Substitutions in an antibody Fv against cytochrome C

The target was cytochrome C from Alteromonadaceae.

Target sequence: MKKLCLLVCLTLGFTASVTAEGDPEAGKAKSAVCAACHGPDGNSMIDMNPKIAGQHANYLAKQLTEFRLASSTGGAEGRNNAVMNGMAAPLSDQDIADLAAYFSSQEAKPGATPENFVEAGAALYRGGDADRGVTACIACHGPSGNGMQLAGFPDISGQHVAYTTAQLKAFRAGERHNDMNGMMRDVASKLTDEDIEILANYIAGLH

Starting Fv, numbered sequentially along each chain: VH: EVQLQQSGPELVQPGASVKISCKTSGYTFTSYDIHWVKQSHGKSLEWIGGIFPDDGLTSYKQSFKDKATLTVDKSSSTAYMELNSLTSEDSAVYYCATDFFEYWGQGTLVTVSA VL: DILLTQSPAILSVSPGERVSFSCRASQSIFIIVHWFQQRINGSPRLLIEYASLLESGIPSRFSGSGSGTDFTLTINSVESEDIADYYCQQFSMQPYTFGSGTKLEIK

Modelled complex:
Amino acid sequence: MKKLCLLVCLTLGFTASVTAEGDPEAGKAKSAVCAACHGPDGNSMIDMNPKIAGQHANYLAKQLTEFRLASSTGGAEGRNNAVMNGMAAPLSDQDIADLAAYFSSQEAKPGATPENFVEAGAALYRGGDADRGVTACIACHGPSGNGMQLAGFPDISGQHVAYTTAQLKAFRAGERHNDMNGMMRDVASKLTDEDIEILANYIAGLH
Amino acid sequence: EVQLQQSGPELVQPGASVKISCKTSGYTFTSYDIHWVKQSHGKSLEWIGGIFPDDGLTSYKQSFKDKATLTVDKSSSTAYMELNSLTSEDSAVYYCATDFFEYWGQGTLVTVSA
Amino acid sequence: DILLTQSPAILSVSPGERVSFSCRASQSIFIIVHWFQQRINGSPRLLIEYASLLESGIPSRFSGSGSGTDFTLTINSVESEDIADYYCQQFSMQPYTFGSGTKLEIK
Repeated sequence: MKKLCLLVCLTLGFTASVTAEGDPEAGKAKSAVCAACHGPDGNSMIDMNPKIAGQHANYLAKQLTEFRLASSTGGAEGRNNAVMNGMAAPLSDQDIADLAAYFSSQEAKPGATPENFVEAGAALYRGGDADRGVTACIACHGPSGNGMQLAGFPDISGQHVAYTTAQLKAFRAGERHNDMNGMMRDVASKLTDEDIEILANYIAGLH
Repeated sequence: EVQLQQSGPELVQPGASVKISCKTSGYTFTSYDIHWVKQSHGKSLEWIGGIFPDDGLTSYKQSFKDKATLTVDKSSSTAYMELNSLTSEDSAVYYCATDFFEYWGQGTLVTVSA
Repeated sequence: DILLTQSPAILSVSPGERVSFSCRASQSIFIIVHWFQQRINGSPRLLIEYASLLESGIPSRFSGSGSGTDFTLTINSVESEDIADYYCQQFSMQPYTFGSGTKLEIK
């Protein structure tokens, strides 16, 4: 009876809560604390704080969950960022689902690519560089930078140059290590500082 | 439903040019690349190049850089490939495909006769 | 350019057999590999995305695996409609390249 009850509760609870369904209106109500850094609709005006408006809900949920995991593991697991670890620590799974639903439903505001980065950015983003083993960003993030929700590839389009630069450097250094199968660490490990500058500026103008 | 409808077969003489069309429907034409692929009889597939319809930006495999010209007409959601200075080695089936090669046209047979 | 080597060139099997197709890349392409089926007189048909993701509408007897340089397409119980040429393709880096293909035949 005890083993059967545990099995039934575990299987029913597990299947019912594997992908908690998010409510965008509940998420909006919970979002006030997020707005100070990310803006009320997720279109941050501060270049070190990412735009999260229109981002894929499953990616947002993953990031919030992994910020929370880093909080509970002292940064050993998940995604380490002292501010976001603290913000995510008190969030329930339902809170995360609701916030992800809210911000994913918001419209992203575009950025721009300075003209001097357009040619070099297009070449590297779209073609990669086989001689150096640099993977083309377009292979996963698409020609518009919109990613692919079902594969877990985030929308990177229009993101702040400073944020994109910081993330590519963090992946390259292994400081950010919550990427599936080390995918972004492998890609970023091949990039020079110049490559990162070119890509971050090119990505800012995608939409 | 995404569809790519290519123009019909071409029988051409050596030295001529041919322009193949690829009319798309069922998705936002300007948001995704169109790629072109060559398949010679009994051989594998060979990527020719691609075009991003939004800004007309092209990329080509080096061996096709002087052979193929890719263009788009946004108003008709149609991509084009022009092959110039045709030789018998250009006889093949030519395909258009969407981003990540998820959707393909039916192919256009080009035959260059002596 | 990234060379994709497919082996064997021809697979001859009986209906219901399990069959595997090999694709080897000349350098690491992580999981950025698609698999295509091409029936006689047909266009290529996407089967597997990113080495292992089954395309919508493709029968579950098809599966893919691998990462880095070695990739495998598997049909766990071959049916007569599976007679075709099979290609792997990389889009990790331009120029995009296709494998030489493997022809599946019925004995």

All structures and binding outcomes described here came from computation, and none was measured experimentally.

The first trial changed VL Met93 to Gln and VL Gln94 to Phe, and the pair greatly underperformed the starting design in silico. In CDR-L3, Met93 had rested against target Ala130, Gly133, Val134 and Thr135, while Gln94 had hydrogen-bonded to the backbone of target Arg126 and Gly127. The variant could not be placed reliably on the target, leaving no new contacts to interpret. The starting design remained the incumbent.

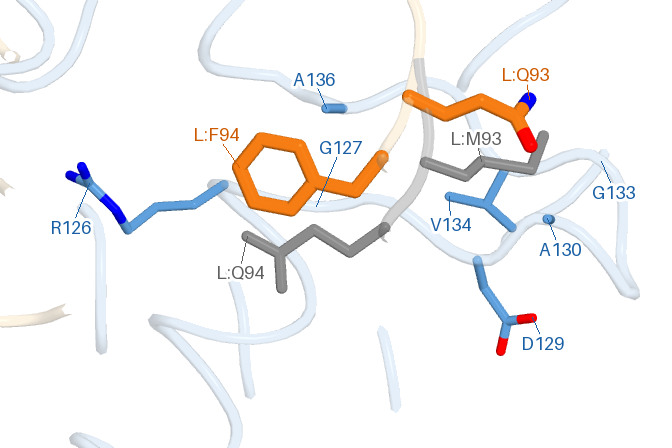
VL Met93 to Gln and VL Gln94 to Phe, with old side chains gray, new ones orange, and target residues including Arg126, Gly127 and Ala130 blue. Throughout, dashed lines are the polar contacts of just the one model drawn; only those that persist from model to model count as bonds in the text.

Trial 2 made VL Met93 to Gln alone, which was predicted to diminish binding severely. Again no dependable bound arrangement emerged. Glutamine was thus sufficient for a large loss, perhaps because its long, amide-tipped side chain found no suitable hydrogen-bond partners near target Ala130 and Val134.

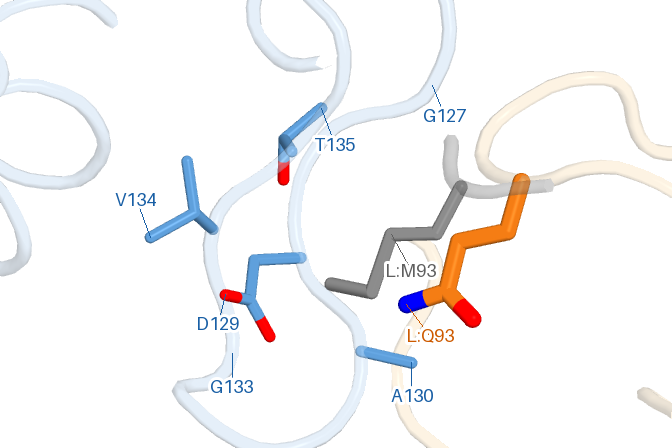
VL Met93 to Gln beside target Ala130, Gly133, Val134 and Thr135.

Trial 3 combined VH Leu57 to Phe with VH Asp99 to Arg and outperformed the incumbent in silico. In CDR-H2, the phenylalanine kept leucine's contact with target Arg126 and also reached Ala122, plausibly because a broad ring covers more of that helix. In CDR-H3, Asp99 had touched target Pro143, whereas the arginine had no persistent partner in this model. Neither substitution could be credited separately, and both were carried forward.

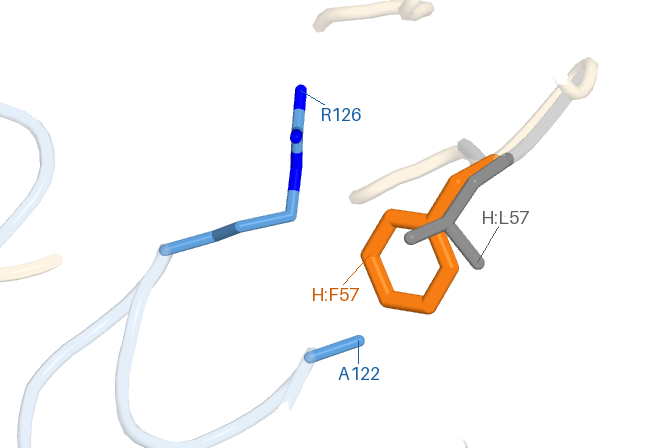
VH Leu57 to Phe beside target Ala122 and Arg126.

In trial 4, VH Phe100 to Trp was predicted to destabilize the complex. Both rings at this CDR-H3 position lay against target Ile138 and Ala139, so the contacts did not explain the loss. The bulkier indole may simply have fitted less comfortably, and phenylalanine stayed.

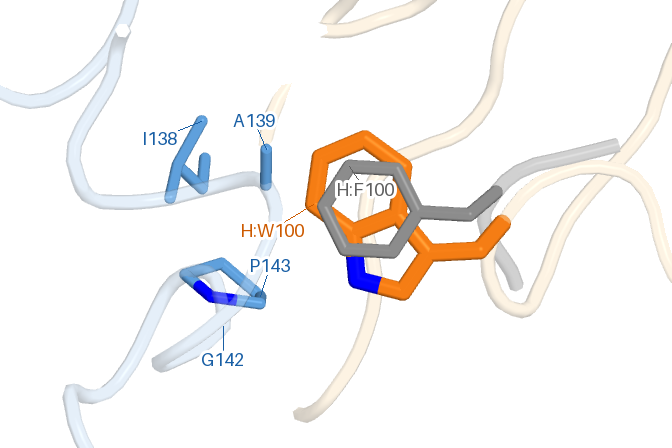
VH Phe100 to Trp near target Ile138, Ala139 and Pro143.

Trial 5, VL Met93 to Ser, left predicted binding about the same and was not adopted. Serine kept target Ala130 and added Gly128, but gave up Gly133 through Thr135. New hydrogen bonds from VL Gln27 to the target Ala130 backbone and from VL Ser92 to target Thr135 may have compensated. Since a small polar residue was tolerated, polarity alone seemed unlikely to explain the glutamine result.

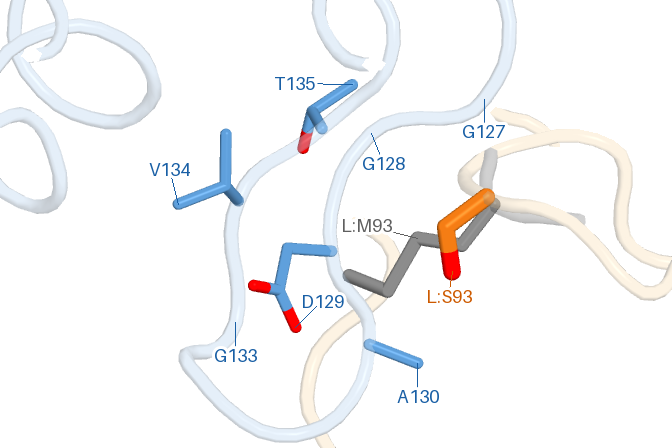
VL Met93 to Ser alongside target Gly128, Ala130 and Gly133 through Thr135.

Trial 6 introduced VL Gln94 to Phe by itself, and it was predicted to boost binding greatly. The side-chain hydrogen bond to the target Arg126 backbone disappeared, but the ring lay against Arg126 and Gly127, and the main-chain bond to Gly127 survived. Target Arg126 also switched its salt bridge from VH Asp33 to VH Asp55, and VH Phe57 reached target Ala123. A flat ring probably suited the exposed glycine backbone and the arginine's aliphatic stem. The substitution, whose benefit had not shown alongside VL Gln93, joined the incumbent.

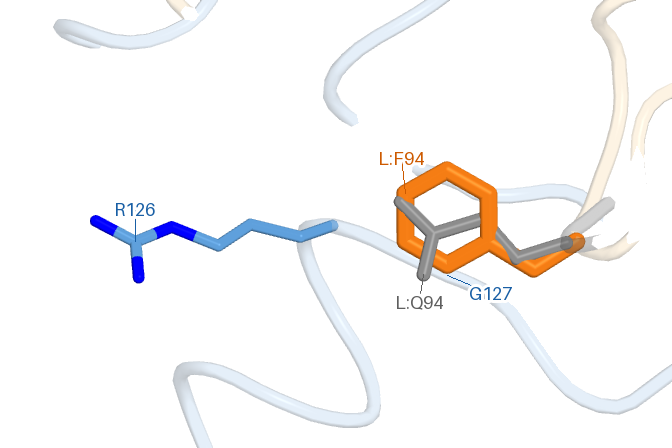
VL Gln94 to Phe beside target Arg126 and Gly127.

With VL Phe30 to Leu, trial 7 outperformed the incumbent in silico. This CDR-L1 phenylalanine had touched target Asn181 and Met183 in the starting design but by now had no consistent contact. Leucine settled against target Asp186, suggesting that a smaller, branched side chain fitted that helical surface more easily. It was carried forward.

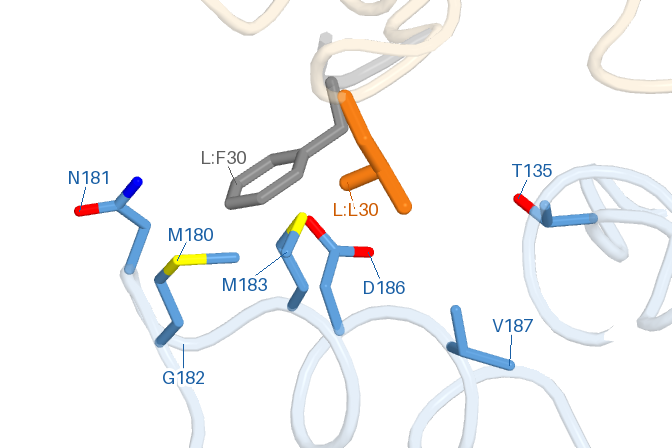
VL Phe30 to Leu near target Asn181, Met183 and Asp186.

Trial 8 changed VH Tyr32 to Phe and roughly matched the incumbent in silico. Either ring at this CDR-H1 position rested on target Pro143, so the hydroxyl appeared to contribute little. Tyrosine was retained.

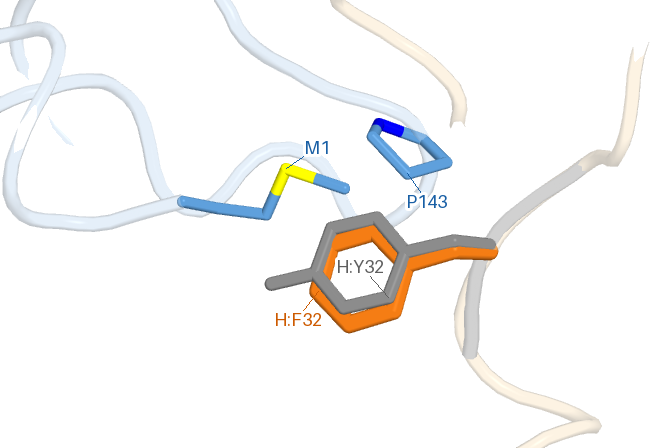
VH Tyr32 to Phe with target Pro143 and Met1.

VH Asp55 to Ile, in trial 9, was predicted to diminish binding. The CDR-H2 aspartate had formed a salt bridge with target Arg126, whereas isoleucine made no lasting contact. The arginine paired with VH Asp33 again, which apparently did not make up for the missing carboxylate. Asp55 was kept.

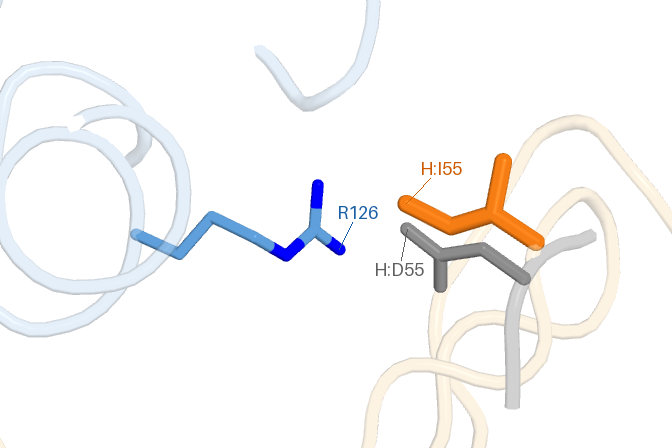
VH Asp55 to Ile beside target Arg126.

In trial 10, VL Tyr50 to Arg made no appreciable difference to predicted binding. Arginine reproduced the CDR-L2 tyrosine's hydrogen bond to the target Ala139 backbone and its contacts with Met148 and Phe153. Both residues offer a planar group and a hydrogen-bond donor, which may be what this site requires. The incumbent stood.

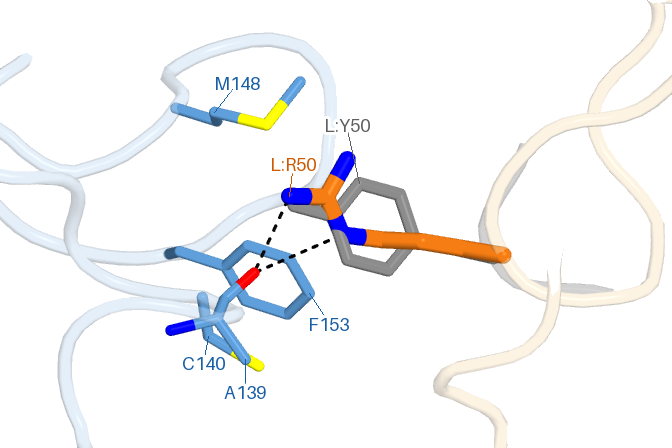
VL Tyr50 to Arg among target Ala139, Met148 and Phe153.

Trial 11 paired VH Tyr32 to Pro with VH Phe57 to Trp, and the predicted stability of the complex was essentially unchanged. Proline lost the contact with target Pro143, while tryptophan covered target Ala122, Ala123 and Arg126 as phenylalanine had. The substitutions could each have been neutral or could have offset one another. Neither was kept.

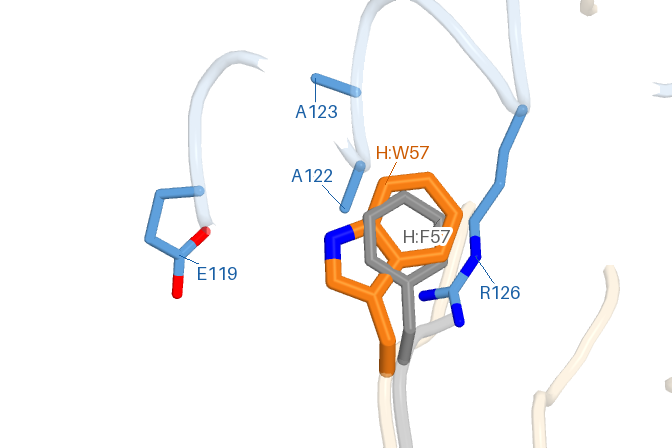
VH Phe57 to Trp beside target Ala122, Ala123 and Arg126.

Trial 12, VH Phe52 to Tyr, underperformed in silico and was set aside. This CDR-H2 ring stayed on target Arg126 but traded Ile138 for Pro143. Meanwhile VH Tyr32 lost target Pro143, VH Phe57 lost target Ala123, and VH Arg99 lost a contact it had acquired with target Ile138. Accommodating the hydroxyl near this nonpolar patch may have disturbed the surrounding packing.

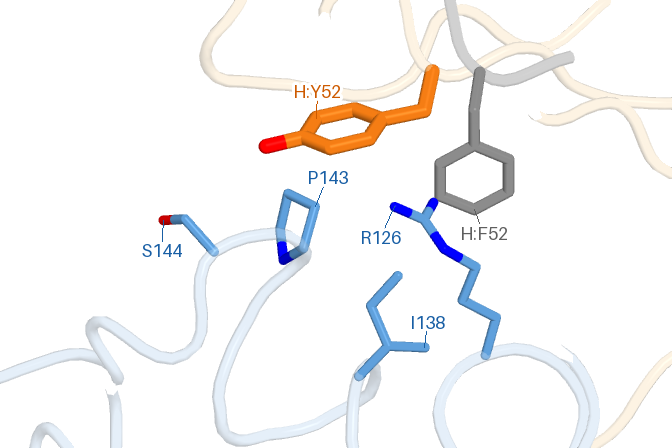
VH Phe52 to Tyr near target Arg126, Ile138 and Pro143.

Changing VH Asp33 to Tyr in trial 13 was predicted to destabilize the complex. The CDR-H1 aspartate had only grazed target Ile138 and Pro143. Tyrosine made fuller contact with Ile138, but VH Phe52 shifted from target Arg126 and Ile138 to Pro143, which VH Tyr32 no longer touched. The added ring probably crowded its neighbors, and aspartate remained.

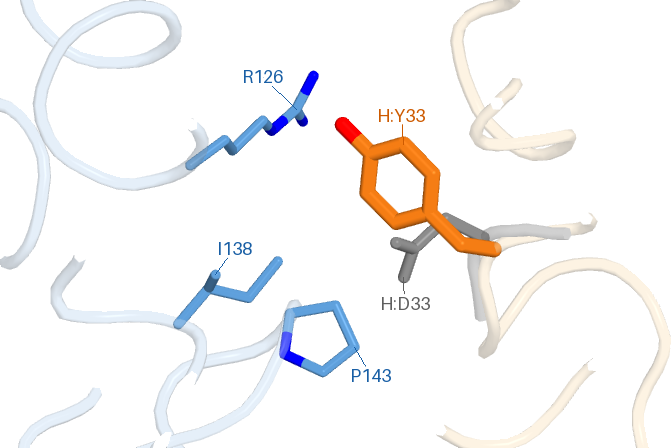
VH Asp33 to Tyr with target Arg126, Ile138 and Pro143.

Trial 14 combined VL Ser28 to Tyr with VL Met93 to Val and performed on a par with the incumbent in silico. In CDR-L1, serine had scarcely reached target Asp186, whereas tyrosine lay against it and hydrogen-bonded to it. Valine held target Ala130 but lost Gly133. The individual effects could not be separated, and the pair was not adopted.

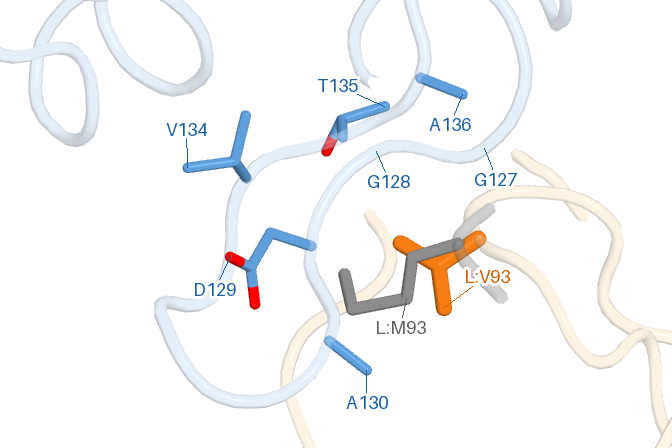
VL Met93 to Val near target Ala130, Val134 and Thr135.

In trial 15, VH Phe52 to Trp together with VL Phe94 to Ser was predicted to diminish binding sharply. Tryptophan kept target Arg126 but left Ile138 for Pro143 and Ser144. Serine preserved the main-chain bond to target Gly127 without covering Arg126, and the VH Asp55 salt bridge was lost. Earlier trials made both substitutions plausible contributors, although this one could not divide the blame.

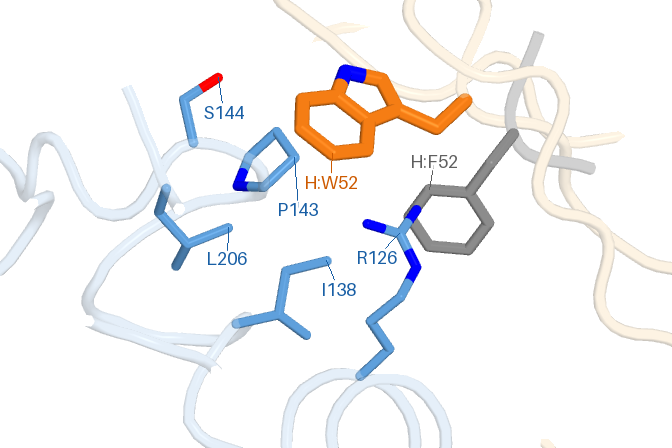
VH Phe52 to Trp near target Arg126, Ile138, Pro143 and Ser144.

The best design overall was the incumbent from trial 7, carrying VH Leu57 to Phe, VH Asp99 to Arg, VL Phe30 to Leu and VL Gln94 to Phe. It far outperformed the starting design in silico, and its interface was predicted with confidence.

Final sequence: VH: EVQLQQSGPELVQPGASVKISCKTSGYTFTSYDIHWVKQSHGKSLEWIGGIFPDDGFTSYKQSFKDKATLTVDKSSSTAYMELNSLTSEDSAVYYCATRFFEYWGQGTLVTVSA VL: DILLTQSPAILSVSPGERVSFSCRASQSILIIVHWFQQRINGSPRLLIEYASLLESGIPSRFSGSGSGTDFTLTINSVESEDIADYYCQQFSMFPYTFGSGTKLEIK

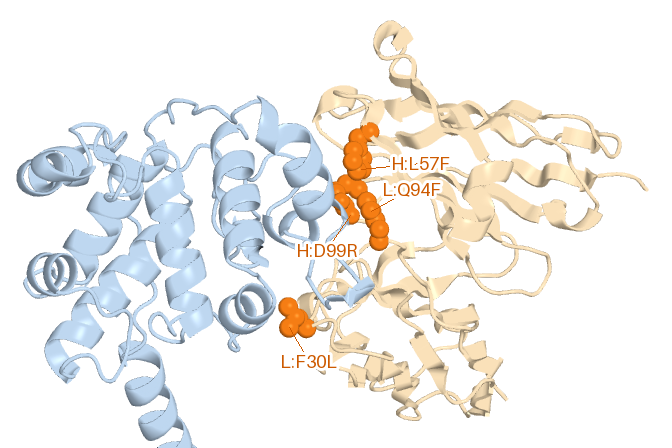
The whole final complex, with the target pale blue, the binder pale orange, and side chains that differ from the start as orange spheres.

The predictions favored a binder that surrounded target Arg126 with aromatic rings and a carboxylate: phenylalanine at VL 94 and VH 52, and aspartate at VH 55. An aromatic at VH 57 and arginine at VH 99, which finally lay against target Ile138 and Pro143, were favored as a pair. Leucine was preferred to phenylalanine at VL 30, while VL 50 accepted tyrosine or arginine to bond with the target Ala139 backbone and cover Met148 and Phe153. Main-chain bonds from VL 92 and VL 94 to target Ala136 and Gly127 were present in both the starting and final models. VL 93 tolerated methionine, serine and, in a paired trial, valine.

The predictions argued most strongly against glutamine at VL 93 and against combining serine at VL 94 with tryptophan at VH 52. They also disfavored replacing the VH 55 carboxylate with isoleucine and enlarging VH 33, 52 or 100, where extra bulk around target Ile138 seemed to cost more than it gained.